# Nanobody design against a Burkholderiales copper-binding protein

Target, a copper-binding protein from Burkholderiales: MNRFTRLLSSAAVAGTLFAIGSVQAHDTHEAPGASAPMEMSHGEVRTVDKDSARLTIKHGELKNLGMPAMTMVFRVKDPSMLGQVKPGDAIDFMAEKVDGALTVTMLQAAR

Starting nanobody: QVQLQESGGGLVQPGGSLRLSCAASGFTFYIIYMGWFRQAPGKEREFVAASISIDGSTNYADSVKGRFTISTDNAKNTVYLQMNSLNSGDTAVYYCAALVSRTPDYDPDDYRDYWGQGTQVTVSS

Here is the predicted structure of the unmutated complex.
């Protein structure tokens, strides 16, 4: 690698996209009686769009997806989640790719 | 559909510097962020730095804060990583990453992520 860095690469390979999906590894199994927090992300709800079933969240790092802290629009897996939050709410949540779209699959009030 | 082209890797002594570049090209796309991840042998890929185009902010992994600086040339859809005070823990393949939207409304159905092929950075005495 130190001789010549290629200026022109072949297309970004689909396998690289797979690496993004692999950060969705799920922490699903703890021994009975062990206290292990779920790896949830933290954010602040910016908008709730009930008509399109979308949330806009200013979030910290999404470690399971390898995404930096930023403000993003998400689909919700369960539309009832939209009734649980309002703009300004601090939440803990899980985001995953569901059918290729960035989706909130779990959320709860941070307070 | 979108291609990421990295350059700037190489061999460097401890305490040295390198500058990585990554340019995005392809069909019409709207950049959400561009950034860098790295993977050392036998380890998981880890986040390094990102420039968030939609709000103008930058983010860094704790292990690189103060030593690495991310910057952009928006006219060229290019992100740079200036790496200073390099040490052996920085040895890895560095991957450019981009999250884009296929449409200007930034709907989650339209997000796409793309990765470069990687460029090797080796820090050795």
């Amino acid at each position: 690698m130190n001789r010549f860095t290629r200026l022109l690469s072949s297309a970004a390979v689909a396998g690289t996209l797979f690496a993004i999906g692999s950060v969705q590894a799920h922490d699903t199994h703890e021994a009975p009686g062990a206290s292990a927090p779920m790896e949830m992300s933290h954010g602040e709800v910016r908008t709730v769009d009930k008509d399109s079933a979308r949330l806009t969240i200013k979030h910290g790092e999404l470690k399971n997806l390898g995404m930096p802290a930023m403000t993003m629009v998400f689909r919700v897996k369960d539309p009832s989640m939209l009734g649980q939050v309002k703009p300004g709410d601090a939440i803990d949540f899980m985001a995953e790719k569901v059918d290729g779209a960035l989706t909130v699959t779990m959320l709860q009030a941070a307070r | 559909q979108v291609q990421l082209q990295e350059s700037g890797g190489g061999l460097v002594q401890p305490g040295g510097s390198l500058r990585l570049s990554c340019a995005a090209s392809g069909f019409t796309f709207y950049i959400i962020y561009m950034g860098w991840f790295r993977q050392a042998p036998g380890k998981e890929r880890e986040f390094v730095a990102a420039s968030i185009s939609i709000d103008g902010s930058t983010n860094y992994a704790d292990s690189v804060k103060g030593r690495f600086t991310i910057s952009t040339d928006n006219a060229k859809n290019t992100v740079y990583l200036q790496m200073n005070s390099l040490n052996s823990g920085d040895t890895a393949v560095y991957y450019c990453a981009a999250l884009v939207s296929r449409t200007p409304d930034y709907d989650p159905d339209d997000y796409r992520d793309y990765w470069g092929q990687g460029t090797q950075v080796t820090v050795s005495s």

None of these binders was made or assayed, and all structures and binding effects were computed.

## D55->L + Y106->F

D55->L + Y106->F was predicted to compromise binding relative to the starting design, which served as the template (the best design so far). Binder D55 in CDR2 (numbered sequentially along the chain) had no lasting contact, while leucine grazed target T71. In CDR3, either ring at position 106 only brushed target V73. The pose shifted, but such faint contacts did not explain the loss.

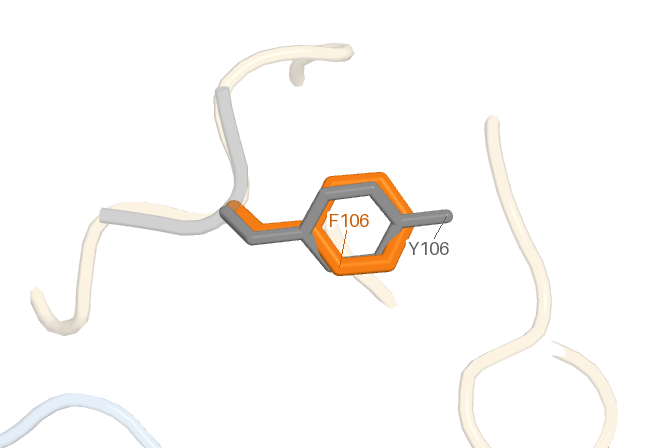
Y106->F, with the old side chain gray and the new one orange; target residues, otherwise blue, were too distant to draw. Only one of the repeated predictions is pictured each time, with dashes for its possible hydrogen bonds; the discussion ignores those that don't recur across predictions.

## Y33->L + I52->K

In mutant Y33->L + I52->K, predicted binding was greatly diminished. Binder Y33 in CDR1 had rested against target P68 and M70, and binder I52 in CDR2 against the same methionine. The mutant could not be placed reliably. Removing a ring and adding a charge probably suited this nonpolar patch poorly.

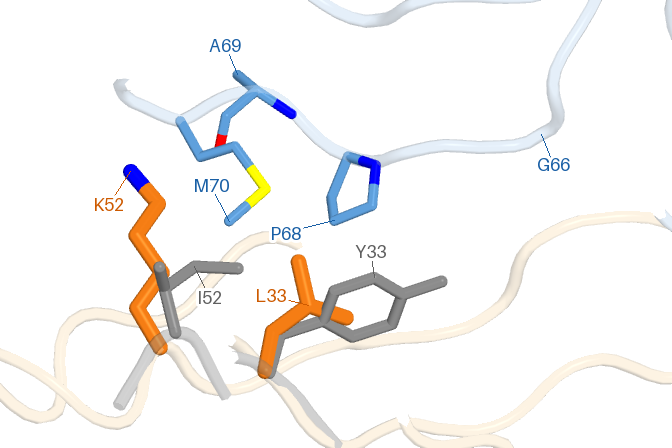
Y33->L + I52->K laid onto the template's pose, beside target G66, P68, A69 and M70.

## I54->R + P108->V

The I54->R + P108->V variant's predicted engagement remained about steady, and the template was kept. Binder I54 in CDR2 had skimmed target M70, T71 and M72, whereas arginine found no stable partner. Binder P108 in CDR3 had nestled among target R54, V73, F74, R75 and L102, of which valine retained R54 and V73. As the pose shifted, binder I32 lost its packing against target M72, and binder Y111 its hydrogen bond to the target V73 backbone. Why these losses cost so little was unclear.

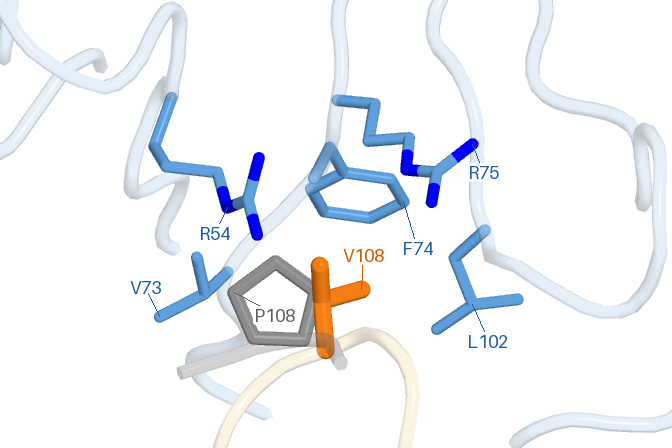
P108->V with target R54, V73, F74, R75 and L102.

## P108->L + Y114->S

Against the template, P108->L + Y114->S was predicted to bind worse. Leucine kept the proline's partners except target L102, and binder position 114 in CDR3 had no regular contact either way. The pose moved and binder Y111 lost its bond to target V73, perhaps because leucine altered the loop's shape.

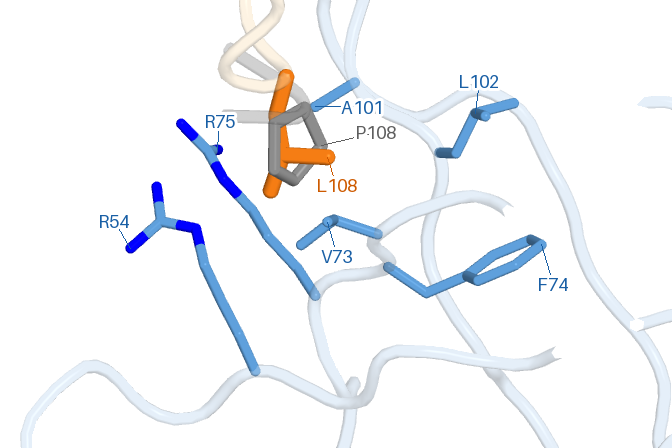
P108->L among target R54, V73, F74, R75, A101 and L102.

## Y33->I + I52->T

Upon Y33->I + I52->T, the complex was predicted to form far less readily, and no dependable pose emerged. Both replacements shrank side chains that had covered the target's P68 and M70 patch. Lost hydrophobic coverage was a plausible cause, though the two effects could not be separated.

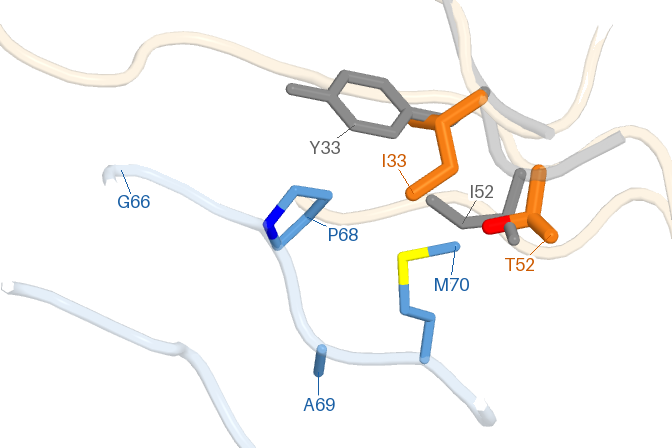
Y33->I + I52->T laid onto the template's pose, near target G66, P68, A69 and M70.

## I52->Y + D107->G

By the prediction, I52->Y + D107->G appeared to weaken binding. In a shifted pose, tyrosine stayed against target M70 and added a hydrogen bond to the target A69 backbone. Glycine, however, removed the salt bridge from binder D107 in CDR3 to target R54. The lost charge pair, or a looser loop, may have outweighed the new bond.

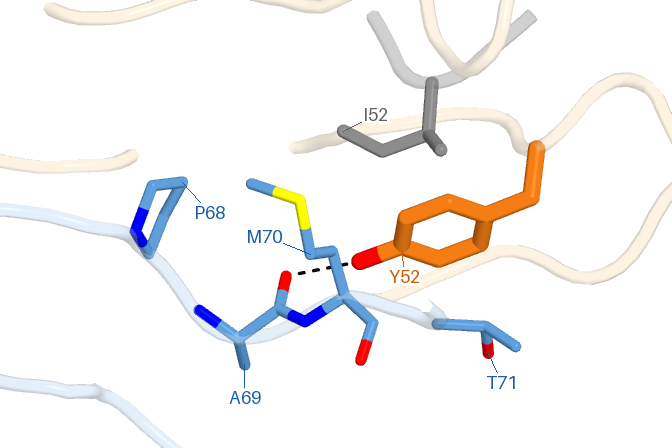
I52->Y beside target P68, A69, M70 and T71.

## I52->S

In mutant I52->S, modelled binding was diminished. Serine gave up the isoleucine's contact with target M70 and only brushed target T71, with the nanobody in a different pose. This lone replacement suggested that a small polar group could not stand in for a hydrocarbon side chain against methionine.

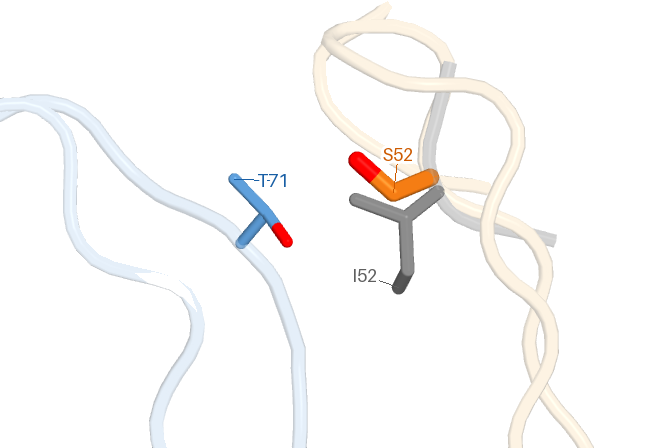
I52->S near target T71, with the template laid onto the new pose.

## D113->E

The D113->E variant's predicted engagement intensified, and it became the template. Both acids at this CDR3 position formed a salt bridge with target K97, but glutamate reaches one methylene farther. The pose shifted, bringing binder L99 against target M67 and taking binder P108 off target L102. The extra reach may have let the nanobody settle better while keeping the charge pair.

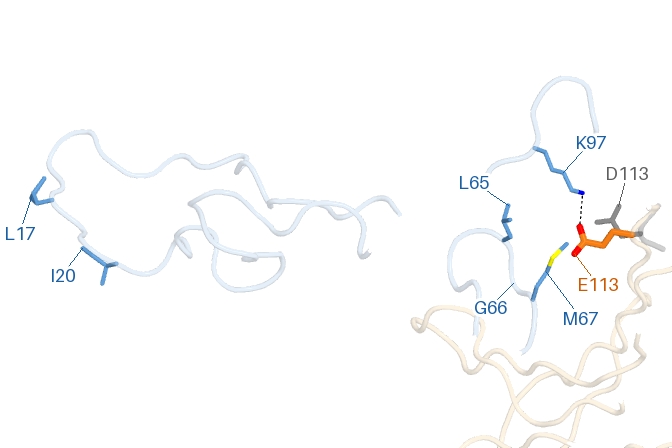
D113->E with target residues including L65, G66, M67 and K97.

## I52->Q + P108->M

Compared with the new template, I52->Q + P108->M was far worse in predicted binding and gave no trustworthy pose. Binder I52 had lain against target P68 and M70, and binder P108 against target R54, V73 and F74. A polar amide and a long, flexible chain may have unsettled both patches at once.

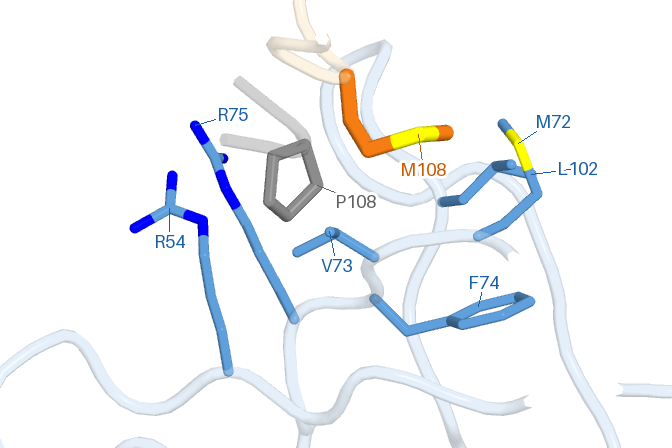
P108->M among target R54, M72, V73, F74, R75 and L102.

## I32->M + P108->L

Upon I32->M + P108->L, the modelled complex formed much less readily, and its geometry was uncertain. Binder I32 in CDR1 had only skimmed target M70 and M72, whereas the proline had fitted closely against target R54, V73 and F74. That made losing the proline the likelier cause, although this pair did not isolate it.

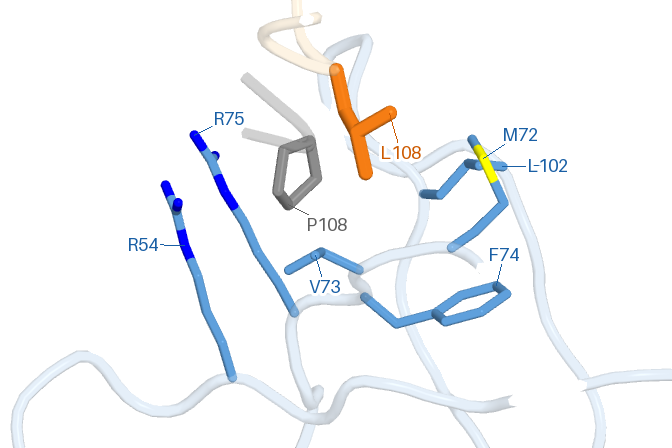
P108->L with target R54, M72, V73, F74, R75 and L102.

## I52->L

In the computation, I52->L appeared to compromise binding. Leucine kept the contact with target M70 but lost that with target P68, and binder L99 came away from target M67. Since the two isomers are similarly hydrophobic, shape probably mattered here: isoleucine branches closer to the backbone.

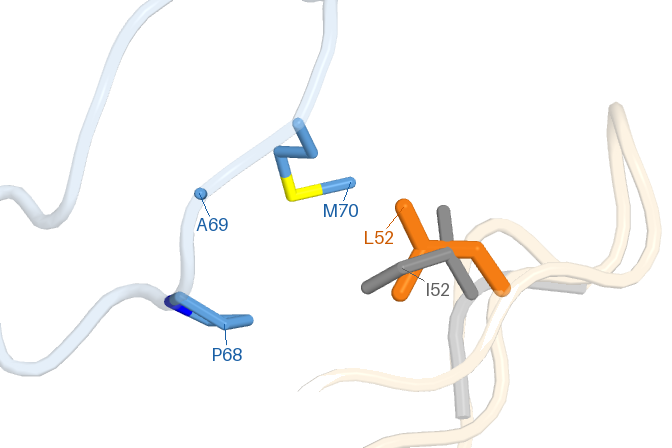
I52->L beside target P68, A69 and M70.

## I52->V + L99->F

Mutant I52->V + L99->F showed reduced predicted binding. The shorter valine reached target M70 but no longer target P68. In CDR3, phenylalanine kept the leucine's contacts with target M67 and M72 and added target L102, while the shifted pose brought binder N59 against target P68. The additions evidently did not compensate, and either a gap at binder position 52 or crowding at 99 could have been responsible.

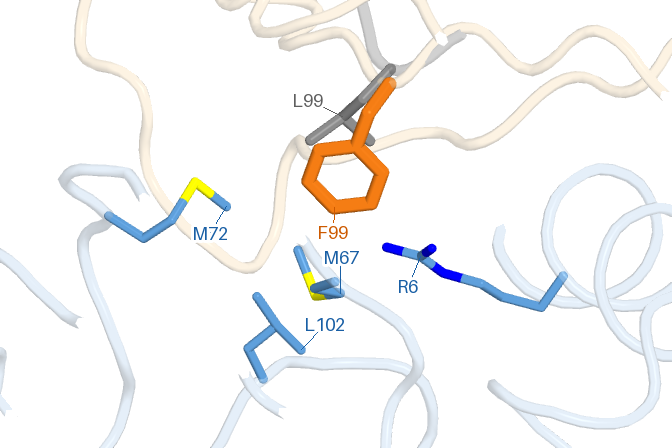
L99->F with target R6, M67, M72 and L102, the template laid onto the new pose.

## P108->Y

The P108->Y variant's computed engagement faded sharply. Tyrosine lay against target M72 instead of occupying the proline's site on target R54, V73 and F74. Binder Y111 lost its bond to target V73, and the binder's framework residue F37 parted from target G66. The large ring probably did not fit that site, with effects extending beyond CDR3.

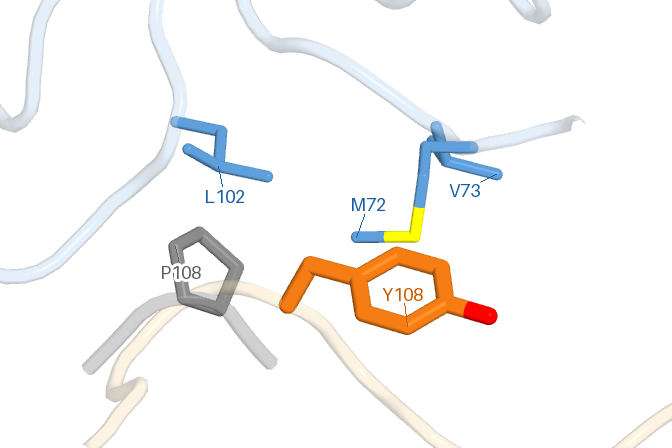
P108->Y near target M72, V73 and L102, with the template laid onto the new pose.

## L99->P

Relative to the template, L99->P was predicted to be a worse binder. Leucine had leaned on target M67 and M72, while proline held no persistent contact. In the shifted pose, binder Y111 traded target M72 for M67 and lost its backbone bond, although binder I32 and P108 gained target M70 and L102, respectively. Proline probably both uncovered the methionines and constrained the base of CDR3.

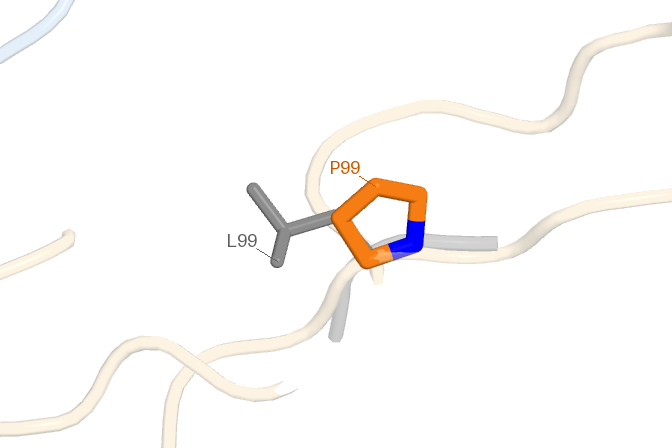
L99->P with the template laid onto the new pose and no target residue near enough to draw.

## A50->V + P108->T

Upon A50->V + P108->T, the complex was expected to form far less readily, and no convincing arrangement was found. Binder A50 in CDR2 had set its methyl group against target P68, where valine may have been too bulky. Threonine also replaced the rigid ring facing target V73 and F74 with a polar group. Either change could have contributed.

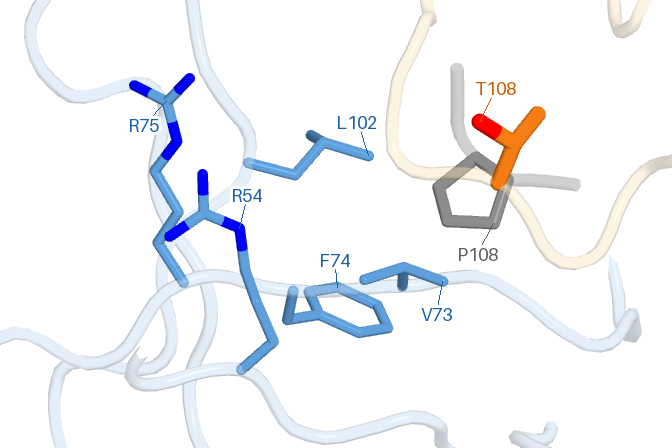
P108->T among target R54, V73, F74, R75 and L102.

## Y33->W + D107->M

Y33->W + D107->M was predicted to compromise binding severely, leaving no reliable pose to inspect. Tryptophan enlarged the ring that had covered target P68 and M70, and methionine removed the charge that had paired with target R54. Crowding and the missing salt bridge were both plausible causes.

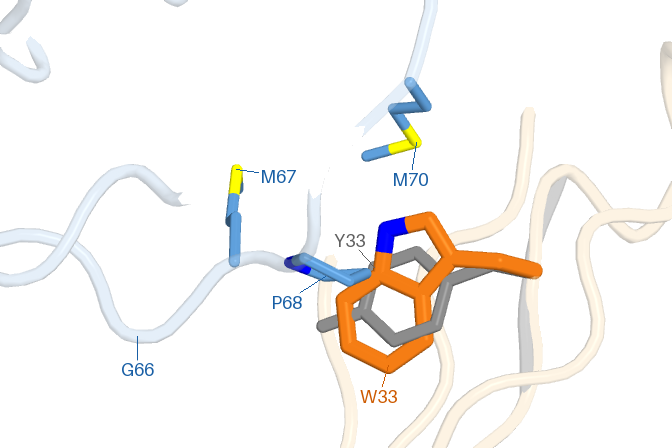
Y33->W laid onto the template's pose, beside target G66, M67, P68 and M70.

## P108->V

In mutant P108->V, computed binding was greatly diminished. Valine held target R54 and V73 but not F74. Binder L99 also left target M67, and binder Y111 lost its bond to target V73. The same replacement had been roughly neutral alongside I54->R in the starting design, so its cost apparently depended on that partner or on the pose adopted after D113->E.

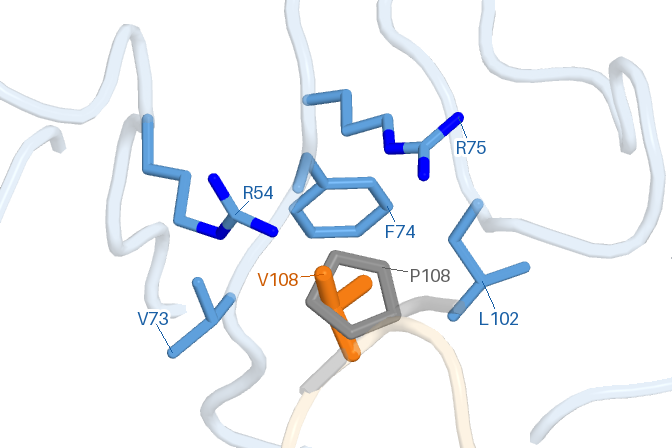
P108->V beside target R54, V73, F74, R75 and L102.

## Y111->M + E113->Q

The Y111->M + E113->Q variant's predicted engagement strengthened, and it became the template. In CDR3, methionine kept the tyrosine's contact with target M72 but gave up target L102 and the bond to target V73. Glutamine exchanged the salt bridge with target K97 for a hydrogen bond and added bonds to the backbone of target L65 and G66. The pose shifted, and binder L99 left target M67.

Unlike a carboxylate, an amide can donate hydrogen bonds as well as accept them, which may have suited a site offering both a lysine and loop backbone. Neither replacement was tried alone, so the credit belonged to the pair.

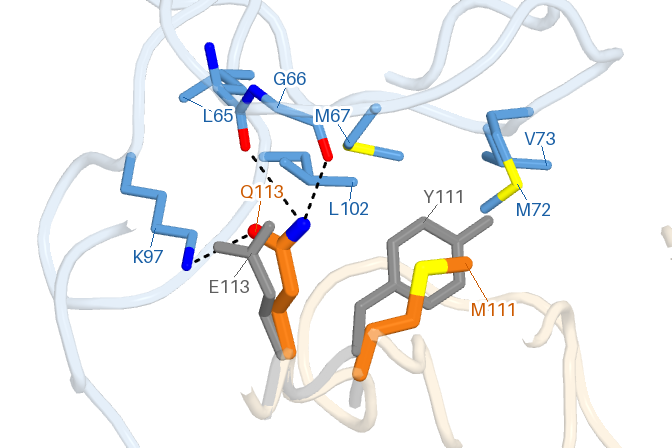
Y111->M + E113->Q with target L65, G66, M67, M72, V73, K97 and L102, the previous template laid onto the new pose.

## I32->S + P108->I

Against this template, I32->S + P108->I was predicted to bind far worse. Binder I32 had rested on target M72, whereas serine merely grazed target M70. Isoleucine at 108 kept target R54 and V73 and gained L102, but lost F74 and R75. The shifted pose brought binder E44 to target P37 and binder Y114 to target H29, while binder Q113 lost its bond to target K97. The new outlying contacts apparently could not offset the central losses.

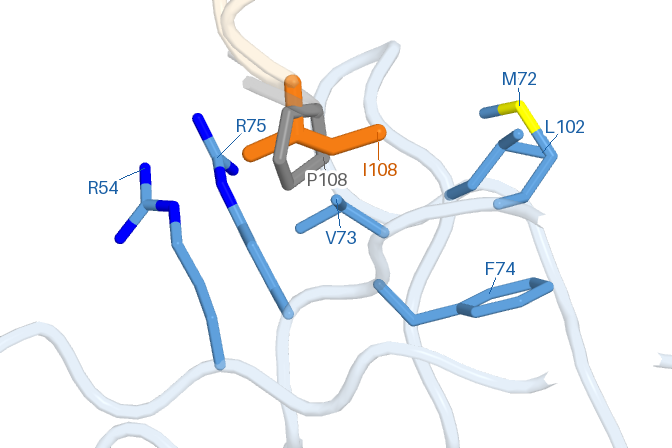
P108->I with target R54, M72, V73, F74, R75 and L102, the template laid onto the new pose.

## Final design: Y111->M + D113->Q

The best design carried Y111->M + D113->Q, the latter reached by way of glutamate. It was predicted to bind far better than the starting nanobody, with moderate confidence in the modelled interface.

Final sequence: QVQLQESGGGLVQPGGSLRLSCAASGFTFYIIYMGWFRQAPGKEREFVAASISIDGSTNYADSVKGRFTISTDNAKNTVYLQMNSLNSGDTAVYYCAALVSRTPDYDPDDMRQYWGQGTQVTVSS

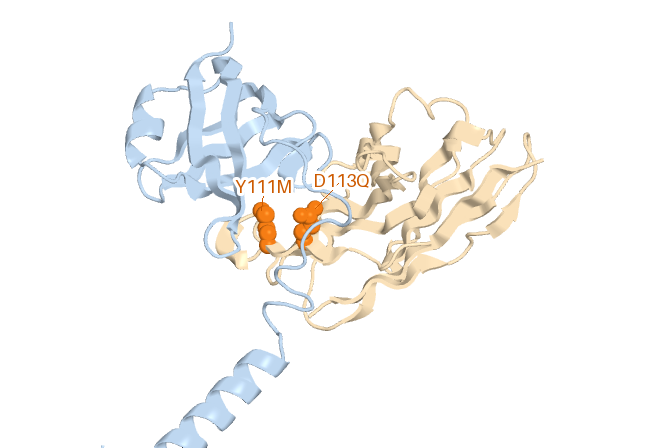
The final complex, with the target pale blue, the binder pale orange and the side chains from Y111->M + D113->Q as orange spheres.

## What the predictions favored

The predictions favored closely fitted, mostly nonpolar cover over the target stretch from G66 to M72. Binder Y33, F47, A50 and I52 surrounded target P68, with Y33 and I52 also covering target M70. Binder I32, L99 and M111 met target M72, binder F37 and W115 lay against target G66, and binder N59 bonded to the target A69 backbone. Isoleucine was preferred at binder position 52, where even leucine fell short. Tyrosine at 33 and leucine at 99 also looked worth keeping, though Y33 was never replaced alone.

In CDR3, the favored arrangement was a compact P108 against target R54 and V73 to R75, flanked by acidic binder D107 and D109 to pair with the arginines. At binder position 113, glutamate outperformed aspartate, and glutamine together with M111 did better still, engaging both target K97 and the nearby backbone. Neither a salt bridge there nor the hydrogen bond to target V73 was indispensable.

On the binder, the predictions argued against polar residues at 52, proline at 99 and, from paired replacements only, removing the charge at 107. They also discouraged replacing P108: no such mutant improved on its template, and most fared far worse.